Side-chain substitutions in a minibinder directed at a transposase-like target

The target, partly similar to a transposase and possibly a single domain of one, had the sequence: MQDAPRSGSPPTFTGEQVTHLFAIDCEDPRESDRPISHWTSRELADELVKRNIVESISPRHVGRLLDEPDLKPH

The starting binder, 80 residues long, had the sequence: MKKEIRKELRERIREGREFFKNYKKSGIISESQYEILESLFNNIEKRFPEEALASPEGVRLYRKYIRRIYKLGRIFLKNQ

The predicted pose of the binder on its target:
Amino acid sequence: MQDAPRSGSPPTFTGEQVTHLFAIDCEDPRESDRPISHWTSRELADELVKRNIVESISPRHVGRLLDEPDLKPH
Amino acid sequence: MKKEIRKELRERIREGREFFKNYKKSGIISESQYEILESLFNNIEKRFPEEALASPEGVRLYRKYIRRIYKLGRIFLKNQ
Repeated sequence: MQDAPRSGSPPTFTGEQVTHLFAIDCEDPRESDRPISHWTSRELADELVKRNIVESISPRHVGRLLDEPDLKPH
Repeated sequence: MKKEIRKELRERIREGREFFKNYKKSGIISESQYEILESLFNNIEKRFPEEALASPEGVRLYRKYIRRIYKLGRIFLKNQ
């Protein structure tokens, strides 16, 4: 298991980590001290790290996880 | 007044709750997985009152979140 991020690869996240992402996405960001009405991929990535759900994740990867079947980011 | 889309989306939520309730009863998803999905539907209903659905952007976001909850449910179904 890598303590450091792997070069050039998106990490494989566990079903539990993905579950947390979807759960946070459905929460109101203002209850997490963000003065925005809707989560963005950047804020979600930051929140996942702050809650120690993931060590790191890019905003682009967050968007991919949320929309993978219908809207491939590339 | 055009309430048809809003009614359709609320019906999709009701259908989703029923589907996942049945999957829990059959043991296909766990109680904790079902409770997660229910909590997400509850949060979405709280975030999108009727006035939020008066705008096209509000309707678009509501539909997007419903799809995301269904997707999580499908992930649970695949990862017994």

The site comprised a helical stretch of the target bearing T19, F22, A23, D25 and C26, a helix ending in L65 and L66, and loops carrying E27, S37, H38 and D67. The binder met this mixed hydrophobic and acidic surface with its second and fourth helices. All structures and outcomes described here were computed, and none was measured in a laboratory.

(1) R68F replaced an arginine in the binder's fourth helix that lay against target F22, D25 and L66 and formed salt bridges with D25 and D67. With this substitution, the binder was predicted to hold the target far less firmly. No reliable pose emerged, perhaps because a phenyl ring cannot pair with the aspartates.

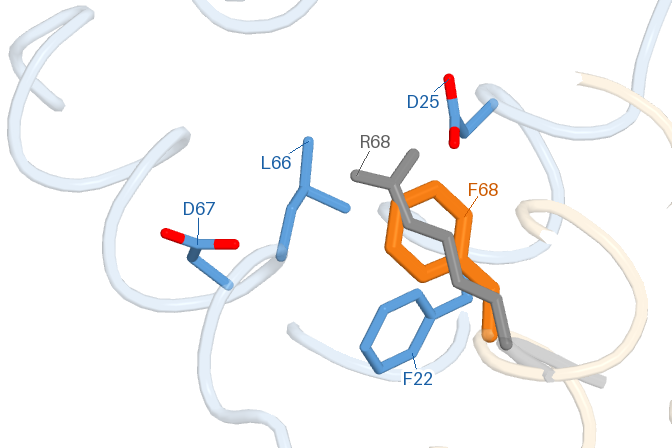
R68F beside target F22, D25, L66 and D67, with the old side chain gray, the new one orange and target residues blue. Throughout, dashed lines are the polar contacts of just the one model drawn; the discussion ignores those that don't recur across predictions.

(2) I75L altered a fourth-helix residue that only grazed target V18 and F22. The mutant was predicted to be on par with the starting design and was not kept. Leucine rested against F22, and binder R47 gained contact with target D28, but neither brought an evident benefit.

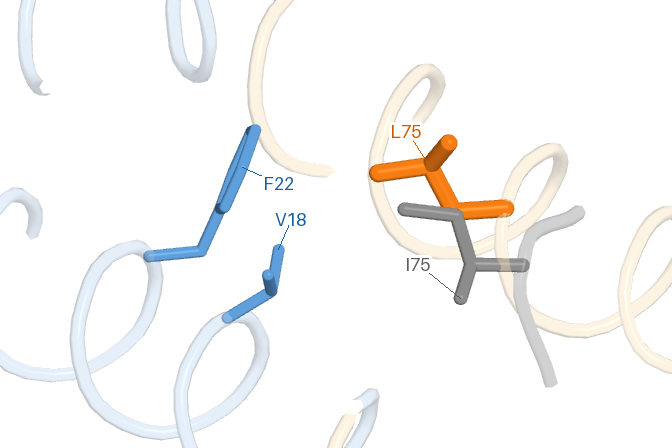
I75L with target V18 and F22.

(3) R68K exchanged the arginine bridging target D25 and D67 for another basic residue. Checked in silico, it looked like a downgrade. The complex could not be modelled with confidence, suggesting that positive charge alone did not replace arginine's reach and broad guanidinium group.

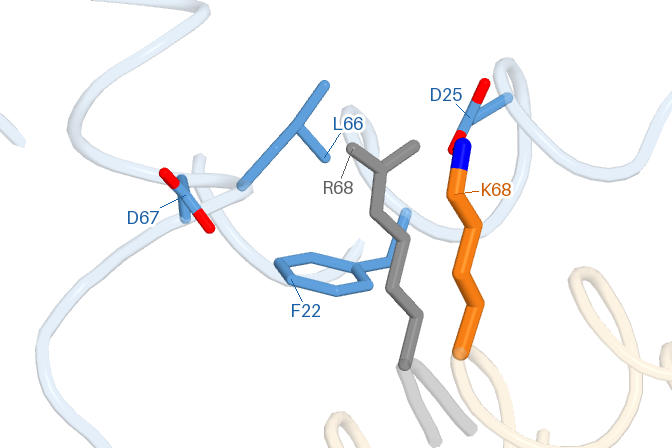
R68K with target F22, D25, L66 and D67.

(4) L72Y changed a fourth-helix leucine that sat against target T19 and F22. With tyrosine there, the predicted hold was much weaker. No dependable pose was found; the larger, hydroxyl-bearing ring may not have fitted this hydrophobic patch.

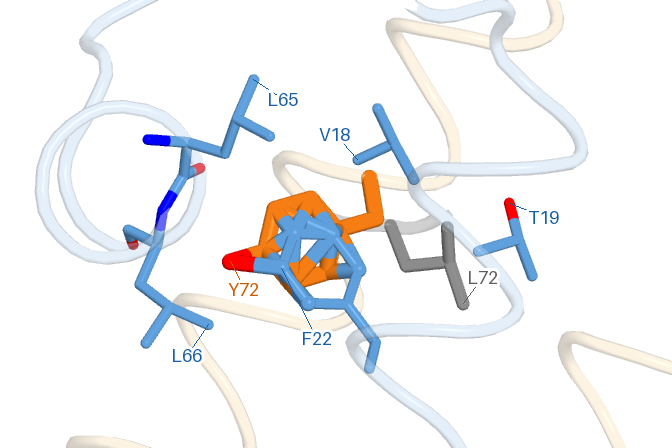
L72Y with target V18, T19, F22, L65 and L66.

(5) K71R replaced a fourth-helix lysine that touched target F22 and hydrogen-bonded to the backbone of L65. The mutant was predicted to bind far more tightly and became the best design so far. Arginine preserved those contacts and reached further along the target, adding packing against D67 and E68, hydrogen bonds to the L66 and E68 backbone, and a salt bridge with D70. Its multiple hydrogen-bond donors probably suited the carbonyls exposed where the target helix ended.

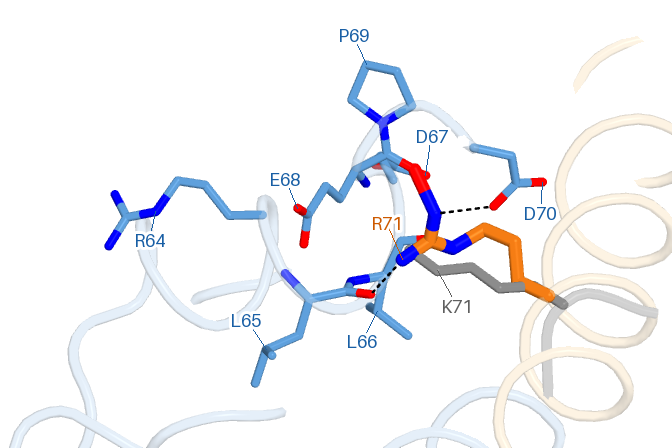
K71R with target residues R64 through D70.

(6) L40S substituted a second-helix leucine that covered target F22, A23 and C26. In silico, this appeared to be a step down from the K71R design. Serine touched only C26, while binder R68 and R71 lost their packing against target D25 and E68, respectively. The small polar side chain presumably left the hydrophobic surface poorly covered.

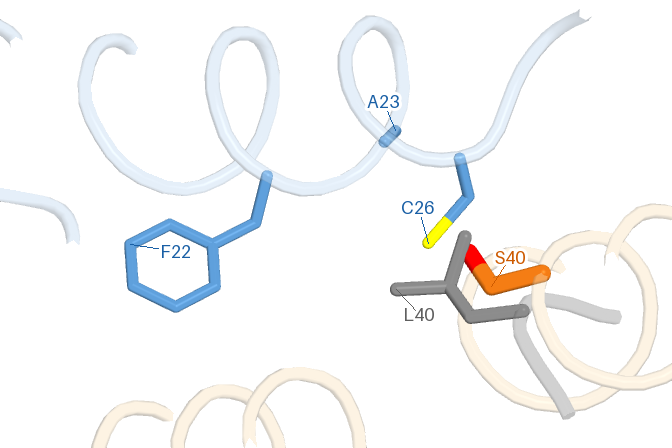
L40S with target F22, A23 and C26.

(7) Q33I changed a second-helix glutamine that had no persistent contact with the target. With isoleucine, the binder was expected to grip less firmly. The new residue met target E16, and binder I36, L37 and Y65 gained contacts with target H20, T19 and C26, respectively. However, binder R47 lost its contacts with target E27 and the S37 backbone, and binder L61 left target H38. The binder seemed to have shifted, gaining at one end of the site at the expense of the other.

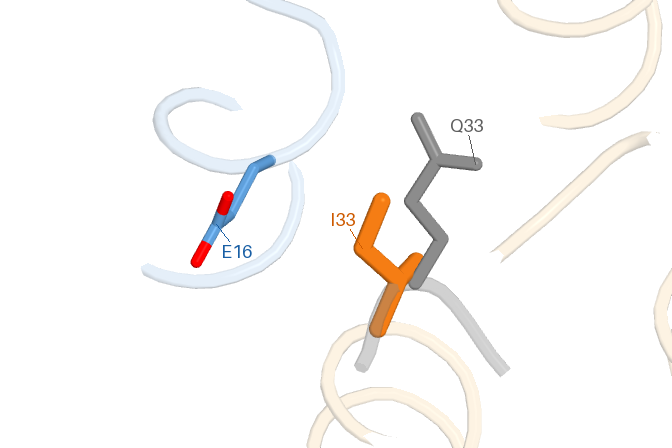
Q33I near target E16, with the old binder superimposed on the new pose.

(8) R68E reversed the charge of the binder residue paired with target D25 and D67. The mutant was predicted to be far looser than the best design so far. It had no trustworthy pose, consistent with repulsion between glutamate and the aspartates.

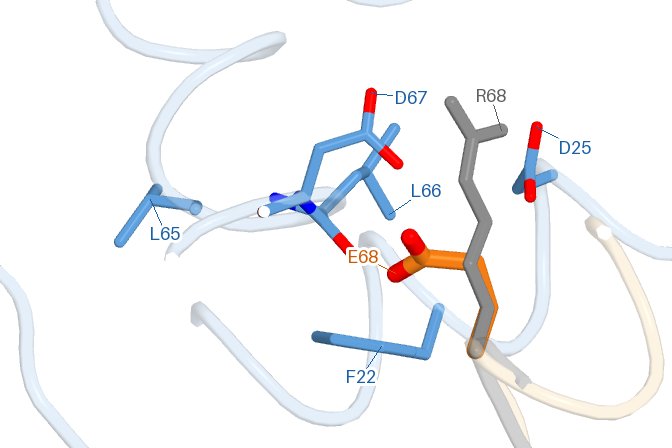
R68E, laid onto the earlier design's pose, with target F22, D25, L65, L66 and D67.

(9) L61M replaced a fourth-helix leucine resting on target H38. Computationally it looked like an upgrade, and K71R+L61M became the best design so far. Methionine maintained the contact, and binder Y65 gained a hydrogen bond to the same histidine. The flexible, unbranched side chain may have let these residues settle together more favorably.

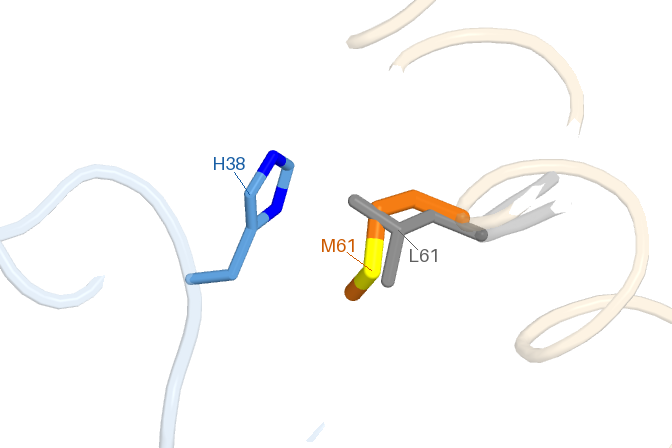
L61M with target H38.

(10) Q33I was introduced again, now into K71R+L61M, where the glutamine still lacked a steady partner. The binder was predicted to hold the target much less firmly. Isoleucine again met target E16, with the same gains elsewhere, but binder R47 lost its bond to the target S37 backbone, and both M61 and Y65 lost hold of target H38. The penalty may have been larger because this design had more to lose at H38.

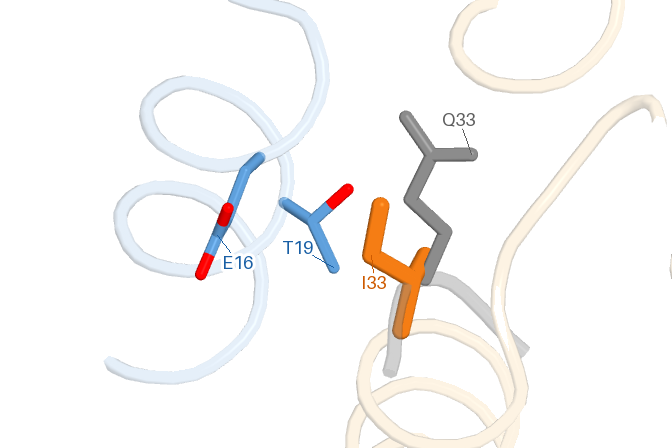
Q33I near target E16 and T19, with the old binder superimposed on the new pose.

(11) R68Q put a neutral amide in place of the arginine that lay on target F22 and bridged D25 and D67. Predicted binding was far weaker than for the best design so far, and the pose was uncertain. Glutamine can donate hydrogen bonds but cannot form salt bridges; together with the other replacements, this pointed to a need for both arginine's charge and its shape.

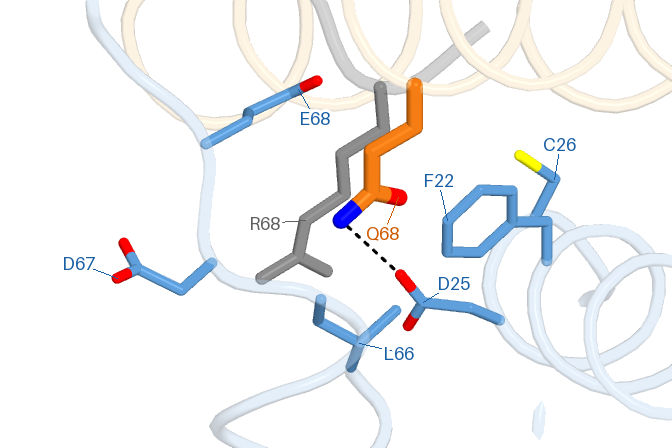
R68Q with target F22, D25, C26, L66, D67 and E68.

(12) Y65K replaced a fourth-helix tyrosine that leaned on target D25 and hydrogen-bonded to H38. Assessed in silico, it appeared to be a downgrade. Lysine formed a salt bridge with D25 and a hydrogen bond to its backbone, but the tyrosine's bond to H38 was gone, and binder R47 lost its packing on target E27 and its own bond to H38. The new charge pair apparently did not repay these losses.

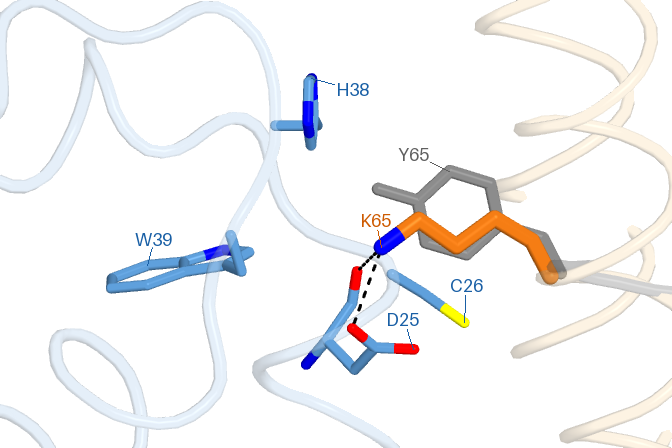
Y65K with target D25, C26, H38 and W39.

(13) L72V shortened the binder leucine lying against target F22. With valine, the modelled hold was far weaker, and no convincing pose was obtained. Valine may have been too short to reach the ring, and it is less favorable in helices. Alongside L72Y, this suggested a narrow tolerance of size and shape.

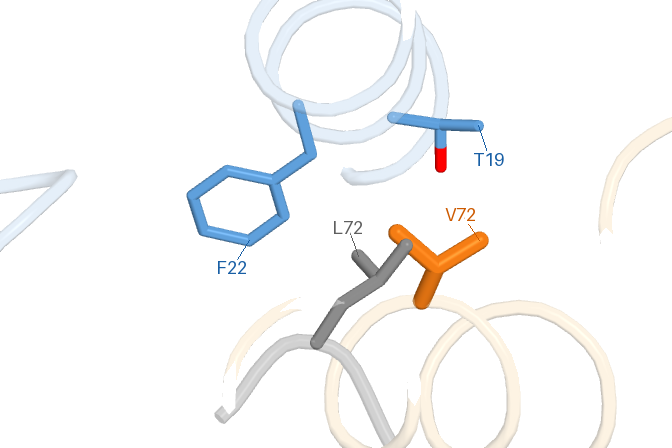
L72V with target T19 and F22.

(14) L40S was revisited in K71R+L61M, where the leucine still spanned target F22, A23 and C26. The mutant was expected to be much looser than the best design so far. Serine again reached only C26, while binder Y65 lost its bond to target H38 and I75 left target F22. New contacts from binder N43 to target C26 and E27, and from R47 to the D25 backbone, evidently could not compensate for the missing hydrophobic bulk.

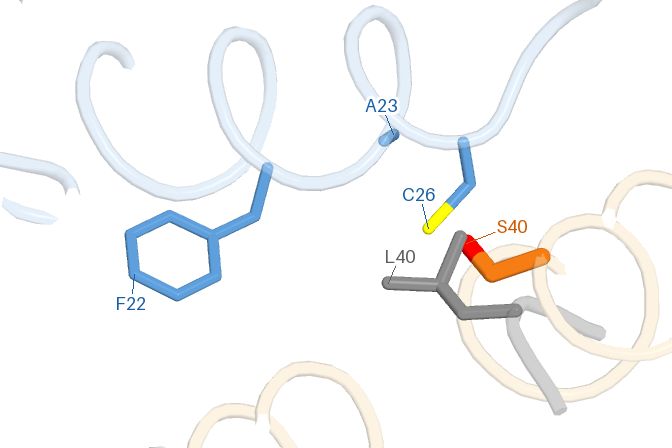
L40S with target F22, A23 and C26.

(15) R67K changed a fourth-helix arginine that formed a salt bridge with target D67. In the computed comparison, it looked like a step backward. Lysine made no lasting contact with the target, possibly because it was too short to sustain the pairing.

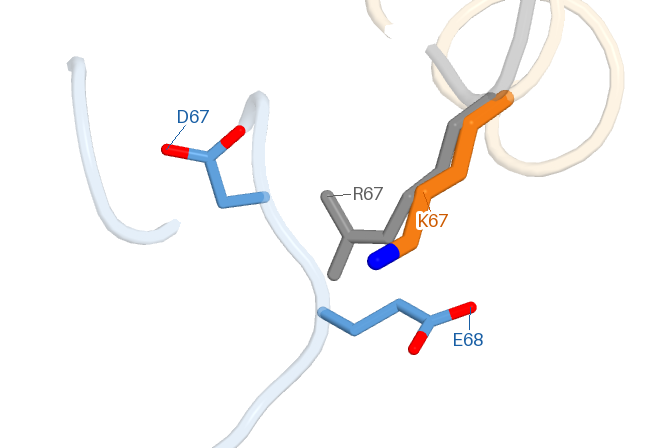
R67K with target D67 and E68.

(16) F76Y added a hydroxyl to a fourth-helix phenylalanine that only brushed target T19. The binder was predicted to hold the target about as firmly as before, and the substitution was not retained. Tyrosine hydrogen-bonded to T19, but at this edge of the interface the bond may merely have replaced one to water.

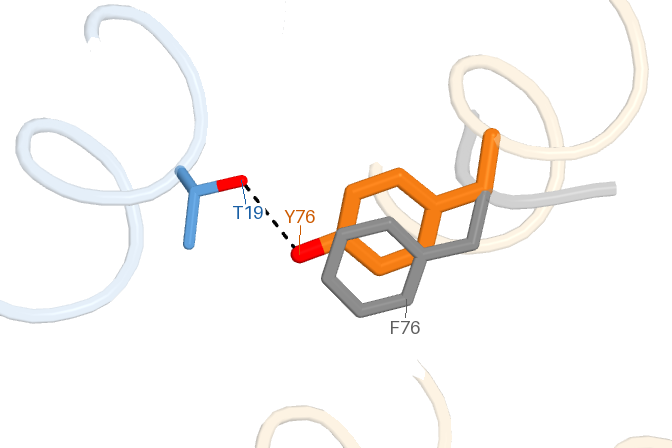
F76Y with target T19.

The best design overall was K71R+L61M, which had a confidently modelled interface and was predicted to bind far more tightly than the starting design. Its sequence was: MKKEIRKELRERIREGREFFKNYKKSGIISESQYEILESLFNNIEKRFPEEALASPEGVRMYRKYIRRIYRLGRIFLKNQ

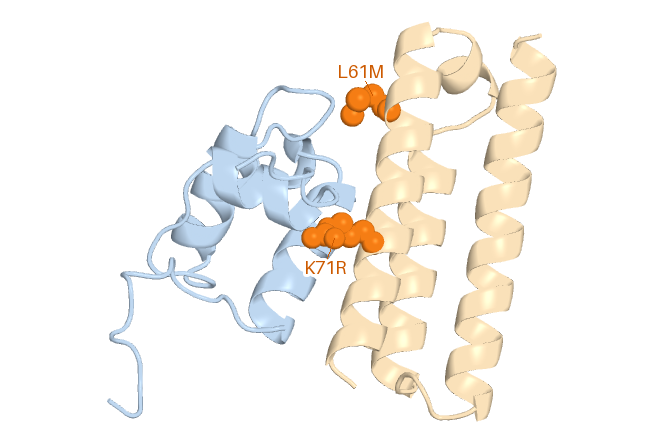
The final complex, with the target pale blue, the binder pale orange and the side chains that differ from the start shown as orange spheres.

Taken together, the predictions favored a hydrophobic center flanked by arginines. Target F22, A23 and C26 were best covered by leucines at binder positions 40 and 72, with serine disfavored at the former and tyrosine and valine at the latter. The acidic residues and exposed backbone around target D25 and L65 to E68 called for arginine at binder positions 67, 68 and 71; lysine was inferior at each, and no replacement tried at 68 was tolerated. Target H38 was best served by binder M61 and Y65, alongside R47, which was never itself varied. Conservative substitutions at binder positions 75 and 76 made little predicted difference. The predictions argued against isoleucine at binder position 33, lysine at 65, and more generally against gaining new contacts at the cost of those around target H38.